Side-chain edits to a minibinder against a Rhodococcus anti-anti-sigma factor

The starting design was a helical minibinder of 63 residues, modelled against an anti-anti-sigma factor from Rhodococcus kyotonensis. All structures and outcomes were computational predictions, and none was confirmed by experiment.

Target sequence: MTTATVVFHDDLVDVSDATRRYGIDVEKYSPAYTVLRLRGEFDMTTLAELTDTLADLAAGDAATDVDLSGVTFLYSGAANALIDAAHDSHGRLRLFAPNRAVEVVFTALGAAQLLSVPTFASAWQSHAA

Starting binder: SSERVIDFYEAVLTAAQNGADEETIKEMVSEFKRTVSLSPSERRMLFYLLDLVYQIIYRRRRQ

Co-folded model of the target and the binder:
């Protein structure tokens, strides 16, 4: 039992939500280019699926843009998985997060520099699924 | 819909970076929870964001 964990441990947590609150979509545009779209809430229960998806993409050769714009929450374990994948891919996996929910987590982890600025990537942002 | 939780998180993070102790942080959290009605997703987000403050700001003193 740690001091800060104890501070938050006594809080009542509402666990009534049984509906799946996240999505992971791999969109292959060519043999050389893939977009990974993440949306919703990523907590510790989503980590295995996220990690498996990232491992598959990291084993491939396609340039991959990871679109985090639809993420409403990202717990630190999921953020670390993304950080690790970006590092292990030698820059082939790029992270885009045009939202505060992801930016604050990456900033807290000292990894905000891994988040690319979404400038003229609007083509894949407006691409219908 | 998460803006108020993110705003509060940033206030807590700033206080911690400015040297607020854990008791002060606990009091800030208690007041926020008393004055703001949070949805289940907001409560989950707040829990993880506050745990992140602990892991990053306070946990390093274990080294």
């Amino acid at each position: 039992m740690t001091t800060a964990t104890v501070v938050f441990h006594d809080d009542l947590v509402d666990v009534s939500d049984a509906t799946r609150r996240y999505g992971i979509d791999v969109e292959k545009y060519s043999p050389a280019y893939t977009v990974l779209r993440l949306r919703g809430e990523f907590d510790m229960t989503t980590l295995a699926e996220l990690t498996d998806t990232l491992a598959d993409l990291a084993a491939g050769d396609a340039a991959t843009d990871v679109d985090l714009s639809g993420v409403t929450f990202l717990y630190s374990g999921a953020a670390n998985a993304l950080i690790d994948a970006a590092h292990d891919s030698h820059g082939r996996l790029r992270l885009f997060a045009p939202n505060r929910a992801v930016e604050v987590v990456f900033t807290a982890l000292g990894a905000a520099q891994l988040l690319s600025v979404p400038t003229f990537a609007s083509a894949w942002q407006s691409h219908a699924a | 819909s998460s803006e108020r939780v993110i705003d509060f998180y940033e206030a807590v993070l700033t206080a911690a970076q400015n040297g607020a102790d854990e008791e002060t942080i606990k009091e800030m959290v208690s007041e926020f929870k008393r004055t703001v009605s949070l949805s289940p997703s907001e409560r989950r987000m707040l829990f993880y964001l506050l745990d992140l403050v602990y892991q990053i700001i306070y946990r390093r003193r274990r080294q």

The binder's first helix lay against target R100, A101 and V104. Its third helix ran from target E41, D43, M44, F73 and Y75 across to V105 and A108. The second and third helices also touched the target's N-terminal stretch. Each trial edited the template, meaning the best design up to that point, and was compared with it.

1. Y to T at position 9 was paired with K to F at position 33. Binder Y9 had rested on target V104, and binder K33 had formed a salt bridge with target D11. The variant was expected to be a much weaker binder and was dropped. It had no reliable pose, so the loss of either the ring or the charge could have been responsible.

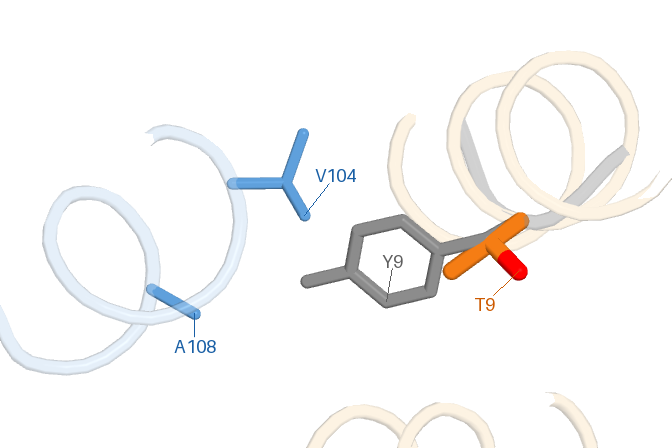
Y to T at position 9, overlaid on the earlier pose, with the old side chain gray, the new one orange and target V104 and A108 blue. In every panel, a dashed line is a polar contact in that particular model; only those that persist from model to model count as bonds in the text.

2. I to D at position 6 came with Y to L at position 54, replacing side chains that had lain against target R100 and A101, and target A4, respectively. The pair was computed to be highly unfavorable and was discarded. No placement was trustworthy. Burying a carboxylate in a nonpolar contact may have been costly, though that edit was not tested alone.

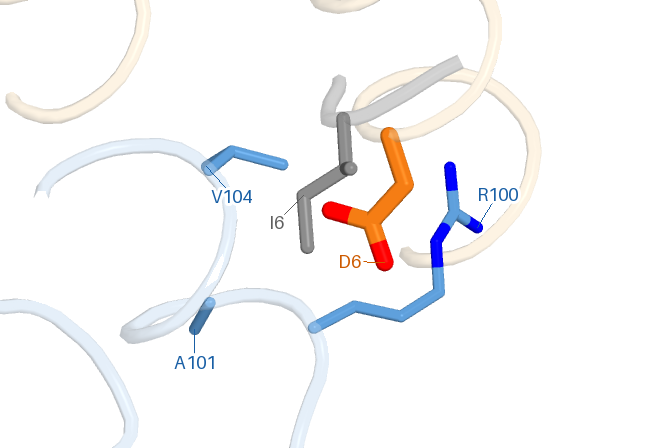
I to D at position 6, overlaid on the earlier pose, near target R100, A101 and V104.

3. M to N at position 45 and I to L at position 56 altered the third helix, where the old residues had met target F73 and A108, respectively. These edits were expected to hurt greatly, and the template stood. The pose became uncertain, perhaps because short, polar asparagine covers an aromatic ring poorly.

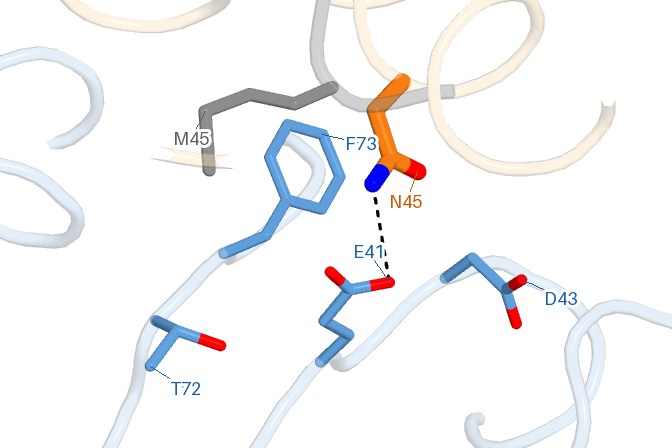
M to N at position 45, with target E41, D43, T72 and F73.

4. I to L at position 6 accompanied L to V at position 13. Binder I6 had contacted target R100 and A101, while L13 had no stable partner. The result was expected to be a stronger binder and became the template. In a shifted pose, binder L6 kept the old contacts and V13 reached target A108. Binder R59 gained a hydrogen bond to the target's A108 backbone and leaned on its L109, while binder I56 drew away from A108. The helices probably seated better, though neither edit could be credited alone.

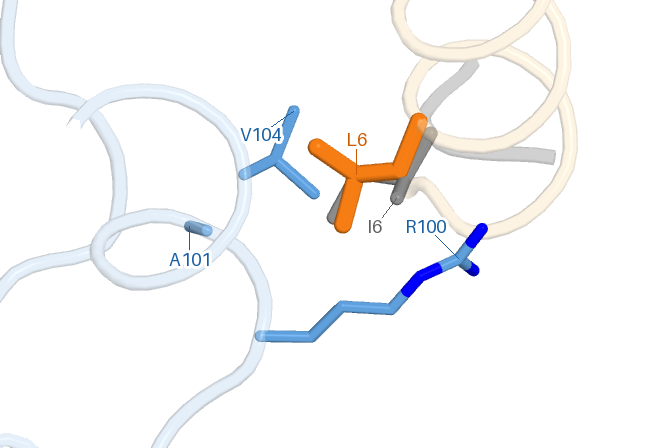
I to L at position 6, with target R100, A101 and V104.

5. I to V at position 56 shortened a side chain that now only grazed target A108. This edit was computed to be favorable and was carried forward. Valine settled against A108 and binder L52 gained contact with target S76, although binder R59 lost its hydrogen bond to A108. The smaller side chain may have let the helix sit closer.

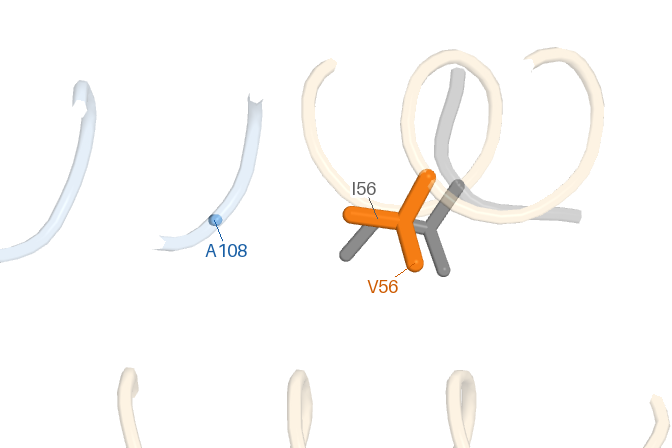
I to V at position 56, beside target A108.

6. D to S at position 21 changed a loop residue with no lasting target contact, while Q to E at position 55 changed one lying on target L109. A far weaker binder was expected, and neither edit was kept. The pose moved, leaving both new residues without steady partners. Binder L6 gained a backbone hydrogen bond to target R100, but binder E10 left target V104, V13 left target A108, and Y48 lost its hydrogen bond to the target's M44 backbone. Charge beside a leucine was a possible cause.

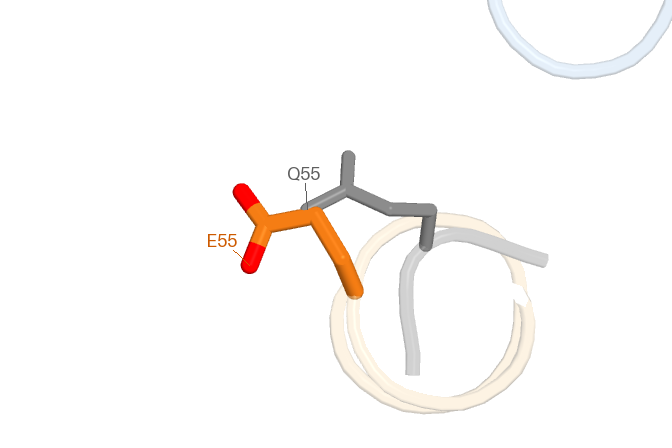
Q to E at position 55, with the old binder overlaid on the new pose and no target residue near enough to draw.

7. A to V at position 20, another loop site without a regular partner, was combined with Q to E at position 55, again replacing the glutamine on target L109. The combination was expected to hurt severely and was set aside. Neither new residue held the target, and a shift cost binder E10, V13 and Y48 the same contacts as before. The repetition pointed toward the shared glutamate.

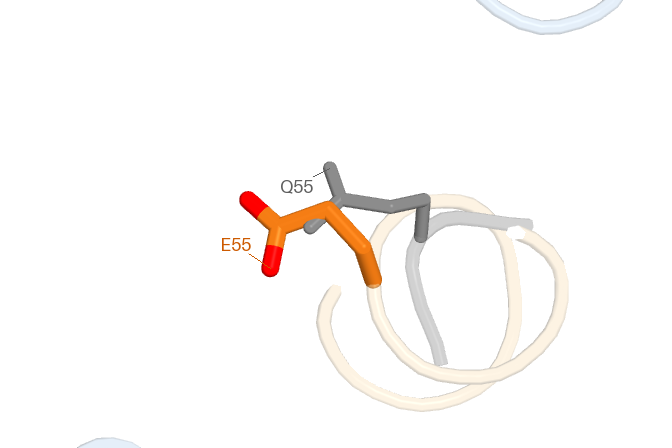
Q to E at position 55, with the old binder overlaid on the new pose and no target residue in range.

8. T to E at position 14 and E to D at position 31 involved residues with no persistent target contact. The pair was computed to be roughly neutral, so the template remained. The replacements also stayed clear of the target, which probably explained the tolerance.

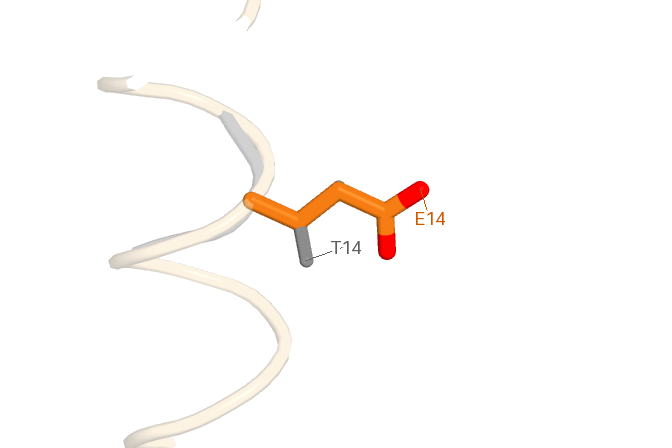
T to E at position 14, with the old binder overlaid on the new pose and no target residue close enough to show.

9. A to L at position 16, a site off the interface, was joined by Q to E at position 55, whose glutamine lay against target L109. This variant was expected to be a weaker binder and was not retained. Here binder E55 stayed on L109 and hydrogen-bonded to target S76 and N80, while L16 found no partner. Binder V13, S41 and R44 gained contacts, but R44 left target R21 and L52 left target S76. All the glutamate variants had fared worse, suggesting that the neutral amide suited this site, although the edit was never isolated.

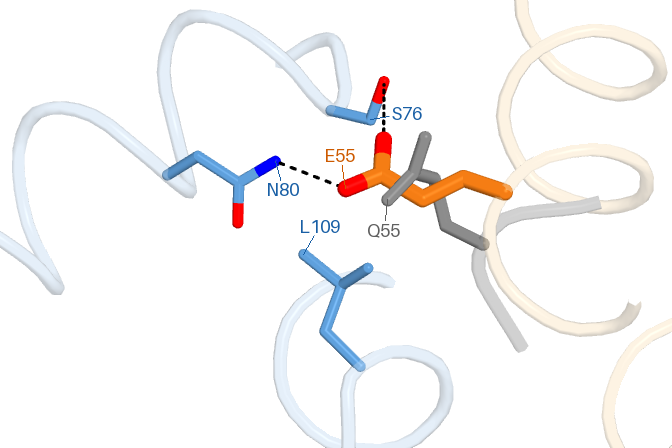
Q to E at position 55, with the old binder overlaid on the new pose, near target S76, N80 and L109.

10. A to E at position 11 and V to I at position 29 replaced residues that did not consistently touch the target. Together they were expected to help, and both entered the template. Neither formed a steady contact, so the interface did not explain the gain.

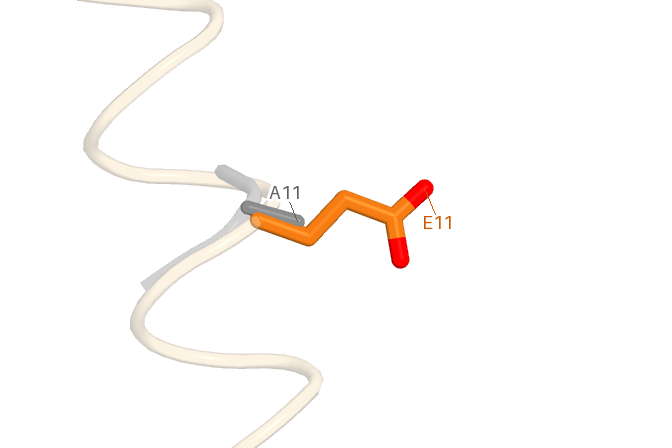
A to E at position 11, with no target residue near enough to draw.

11. R to Q at position 44 removed an arginine that had formed a salt bridge with target E41 while lying against the like-charged target R21. The edit was computed to be unfavorable, and arginine stayed. Glutamine hydrogen-bonded to target D43, and binder S41 to target E41. These bonds apparently did not make up for the salt bridge and packing, even with the repulsion relieved.

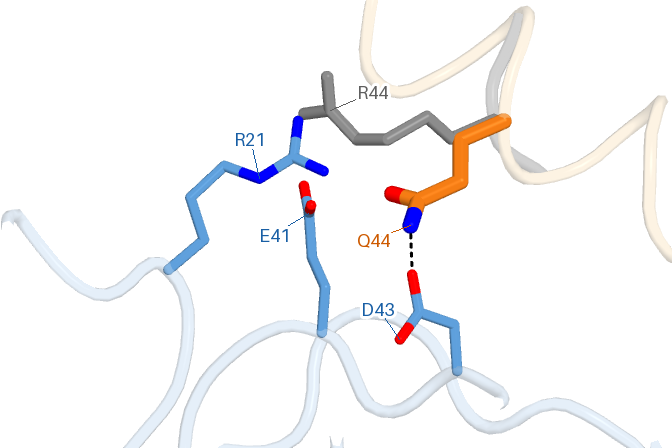
R to Q at position 44, with target R21, E41 and D43.

12. E to Q at position 3 was made alongside Y to H at position 9. The glutamate had paired with target R100, and the tyrosine had covered target V104. Predicted binding was much weaker, leaving the template unchanged. Binder Q3 made a hydrogen bond in place of the salt bridge, H9 only brushed V104, and L52 lost target S76. Reduced charge pairing and reduced nonpolar cover could both have contributed.

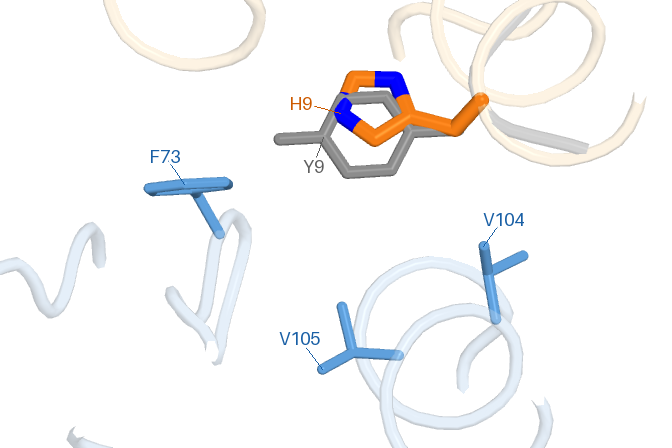
Y to H at position 9, with target F73, V104 and V105.

13. Y to R at position 48 was coupled with R to L at position 59. The tyrosine had nestled among target D43, M44, F73 and Y75, hydrogen-bonding to the M44 backbone. The arginine now lay on target L109 and bonded to its backbone. The edits were computed to be strongly unfavorable and were abandoned. No dependable pose emerged, plausibly because arginine could not match the ring's fit and leucine has no side-chain donor.

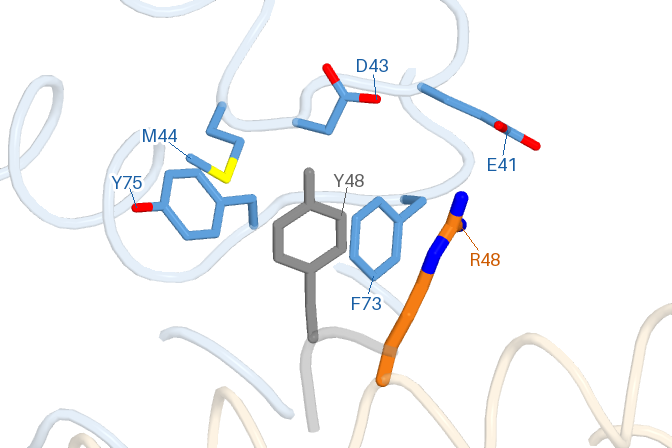
Y to R at position 48, with target E41, D43, M44, F73 and Y75.

14. L to Y at position 6 and E to Y at position 10 introduced neighboring rings. The leucine had contacted target R100 and A101, while the glutamate had bridged to R100 and touched target V104. The pair was expected to hurt considerably and was not adopted. With the pose unresolved, crowding and the lost charge remained possible explanations.

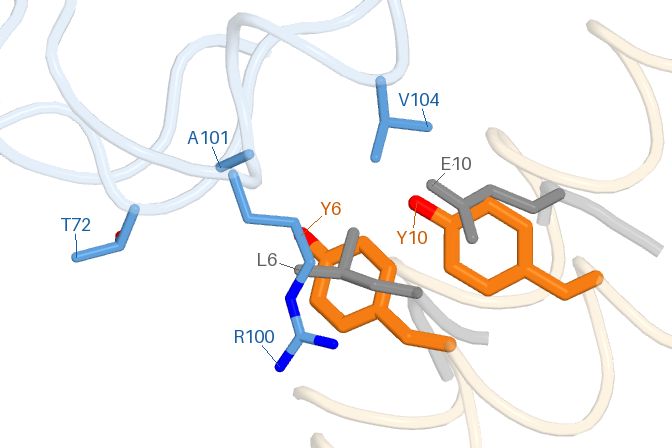
L to Y at position 6 and E to Y at position 10, with target T72, R100, A101 and V104.

15. D to I at position 51 replaced a residue in only marginal contact with target S76. This lone edit was expected to give a far weaker binder, so aspartate remained. Isoleucine made no stable contact, and the pose shifted. Binder L52 gained target V105, but E10 and V13 lost their packing and Y48 its backbone hydrogen bond. A small polar side chain may have suited this spot, although the faint original contact hardly explained so large an effect.

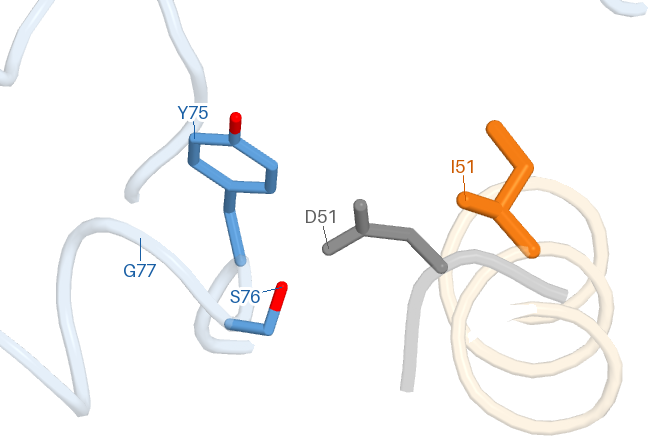
D to I at position 51, with target Y75, S76 and G77.

16. M to F at position 45 came with D to K at position 51, where the old residues had rested on target F73 and skimmed target S76, respectively. The pair was computed to be very unfavorable and was discarded. In an altered pose, binder F45 touched target F73 and A101, K51 had no steady partner, and L6 and L52 gained contacts. However, binder Y48 and R59 lost their backbone hydrogen bonds and Q55 left target L109. Given the preceding trial, removing the aspartate may have been enough.

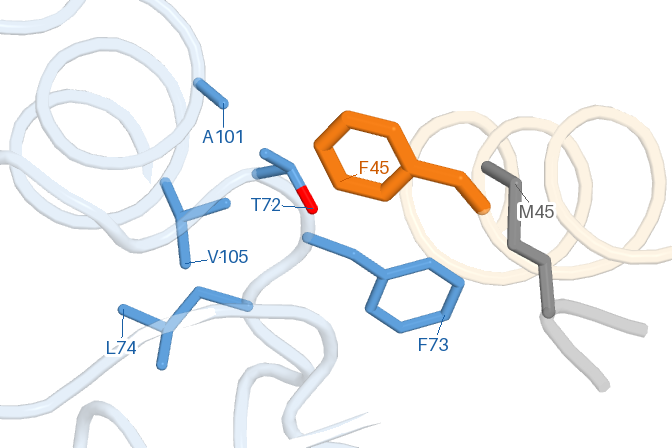
M to F at position 45, with target T72, F73, L74, A101 and V105.

The best design came from trial 10 and carried L6, E11, V13, I29 and V56. It had a confidently modelled interface and was expected to be a much stronger binder than the start.

Final binder: SSERVLDFYEEVVTAAQNGADEETIKEMISEFKRTVSLSPSERRMLFYLLDLVYQVIYRRRRQ

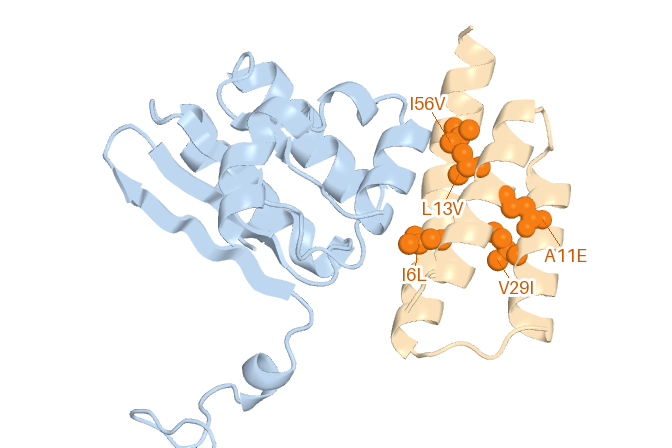
The final complex, with the target pale blue, the binder pale orange and the side chains that differ from the start as orange spheres.

For this target, the predictions favored an interface carried by the binder's first and third helices. On the first, acidic E3, D7 and E10 surrounded target R100, L6 lay on target R100 and A101, and the Y9 ring covered target V104. Compact valines at binder positions 13 and 56 met target A108, alongside binder L52. On the third helix, R44 paired with target E41, flexible M45 lay on target F73, and aromatic Y48 sat among target D43, M44, F73 and Y75. Neutral binder Q55 bonded to target S76 and N80, and binder R59 to the target's L109 backbone.

The clearest edits to avoid were glutamine for binder R44 and isoleucine for binder D51, each tested alone. Evidence from paired edits also argued against glutamate at position 55, charge or an aromatic ring at position 6, smaller side chains at position 9, and replacing M45, Y48, R59 or the acids facing target R100.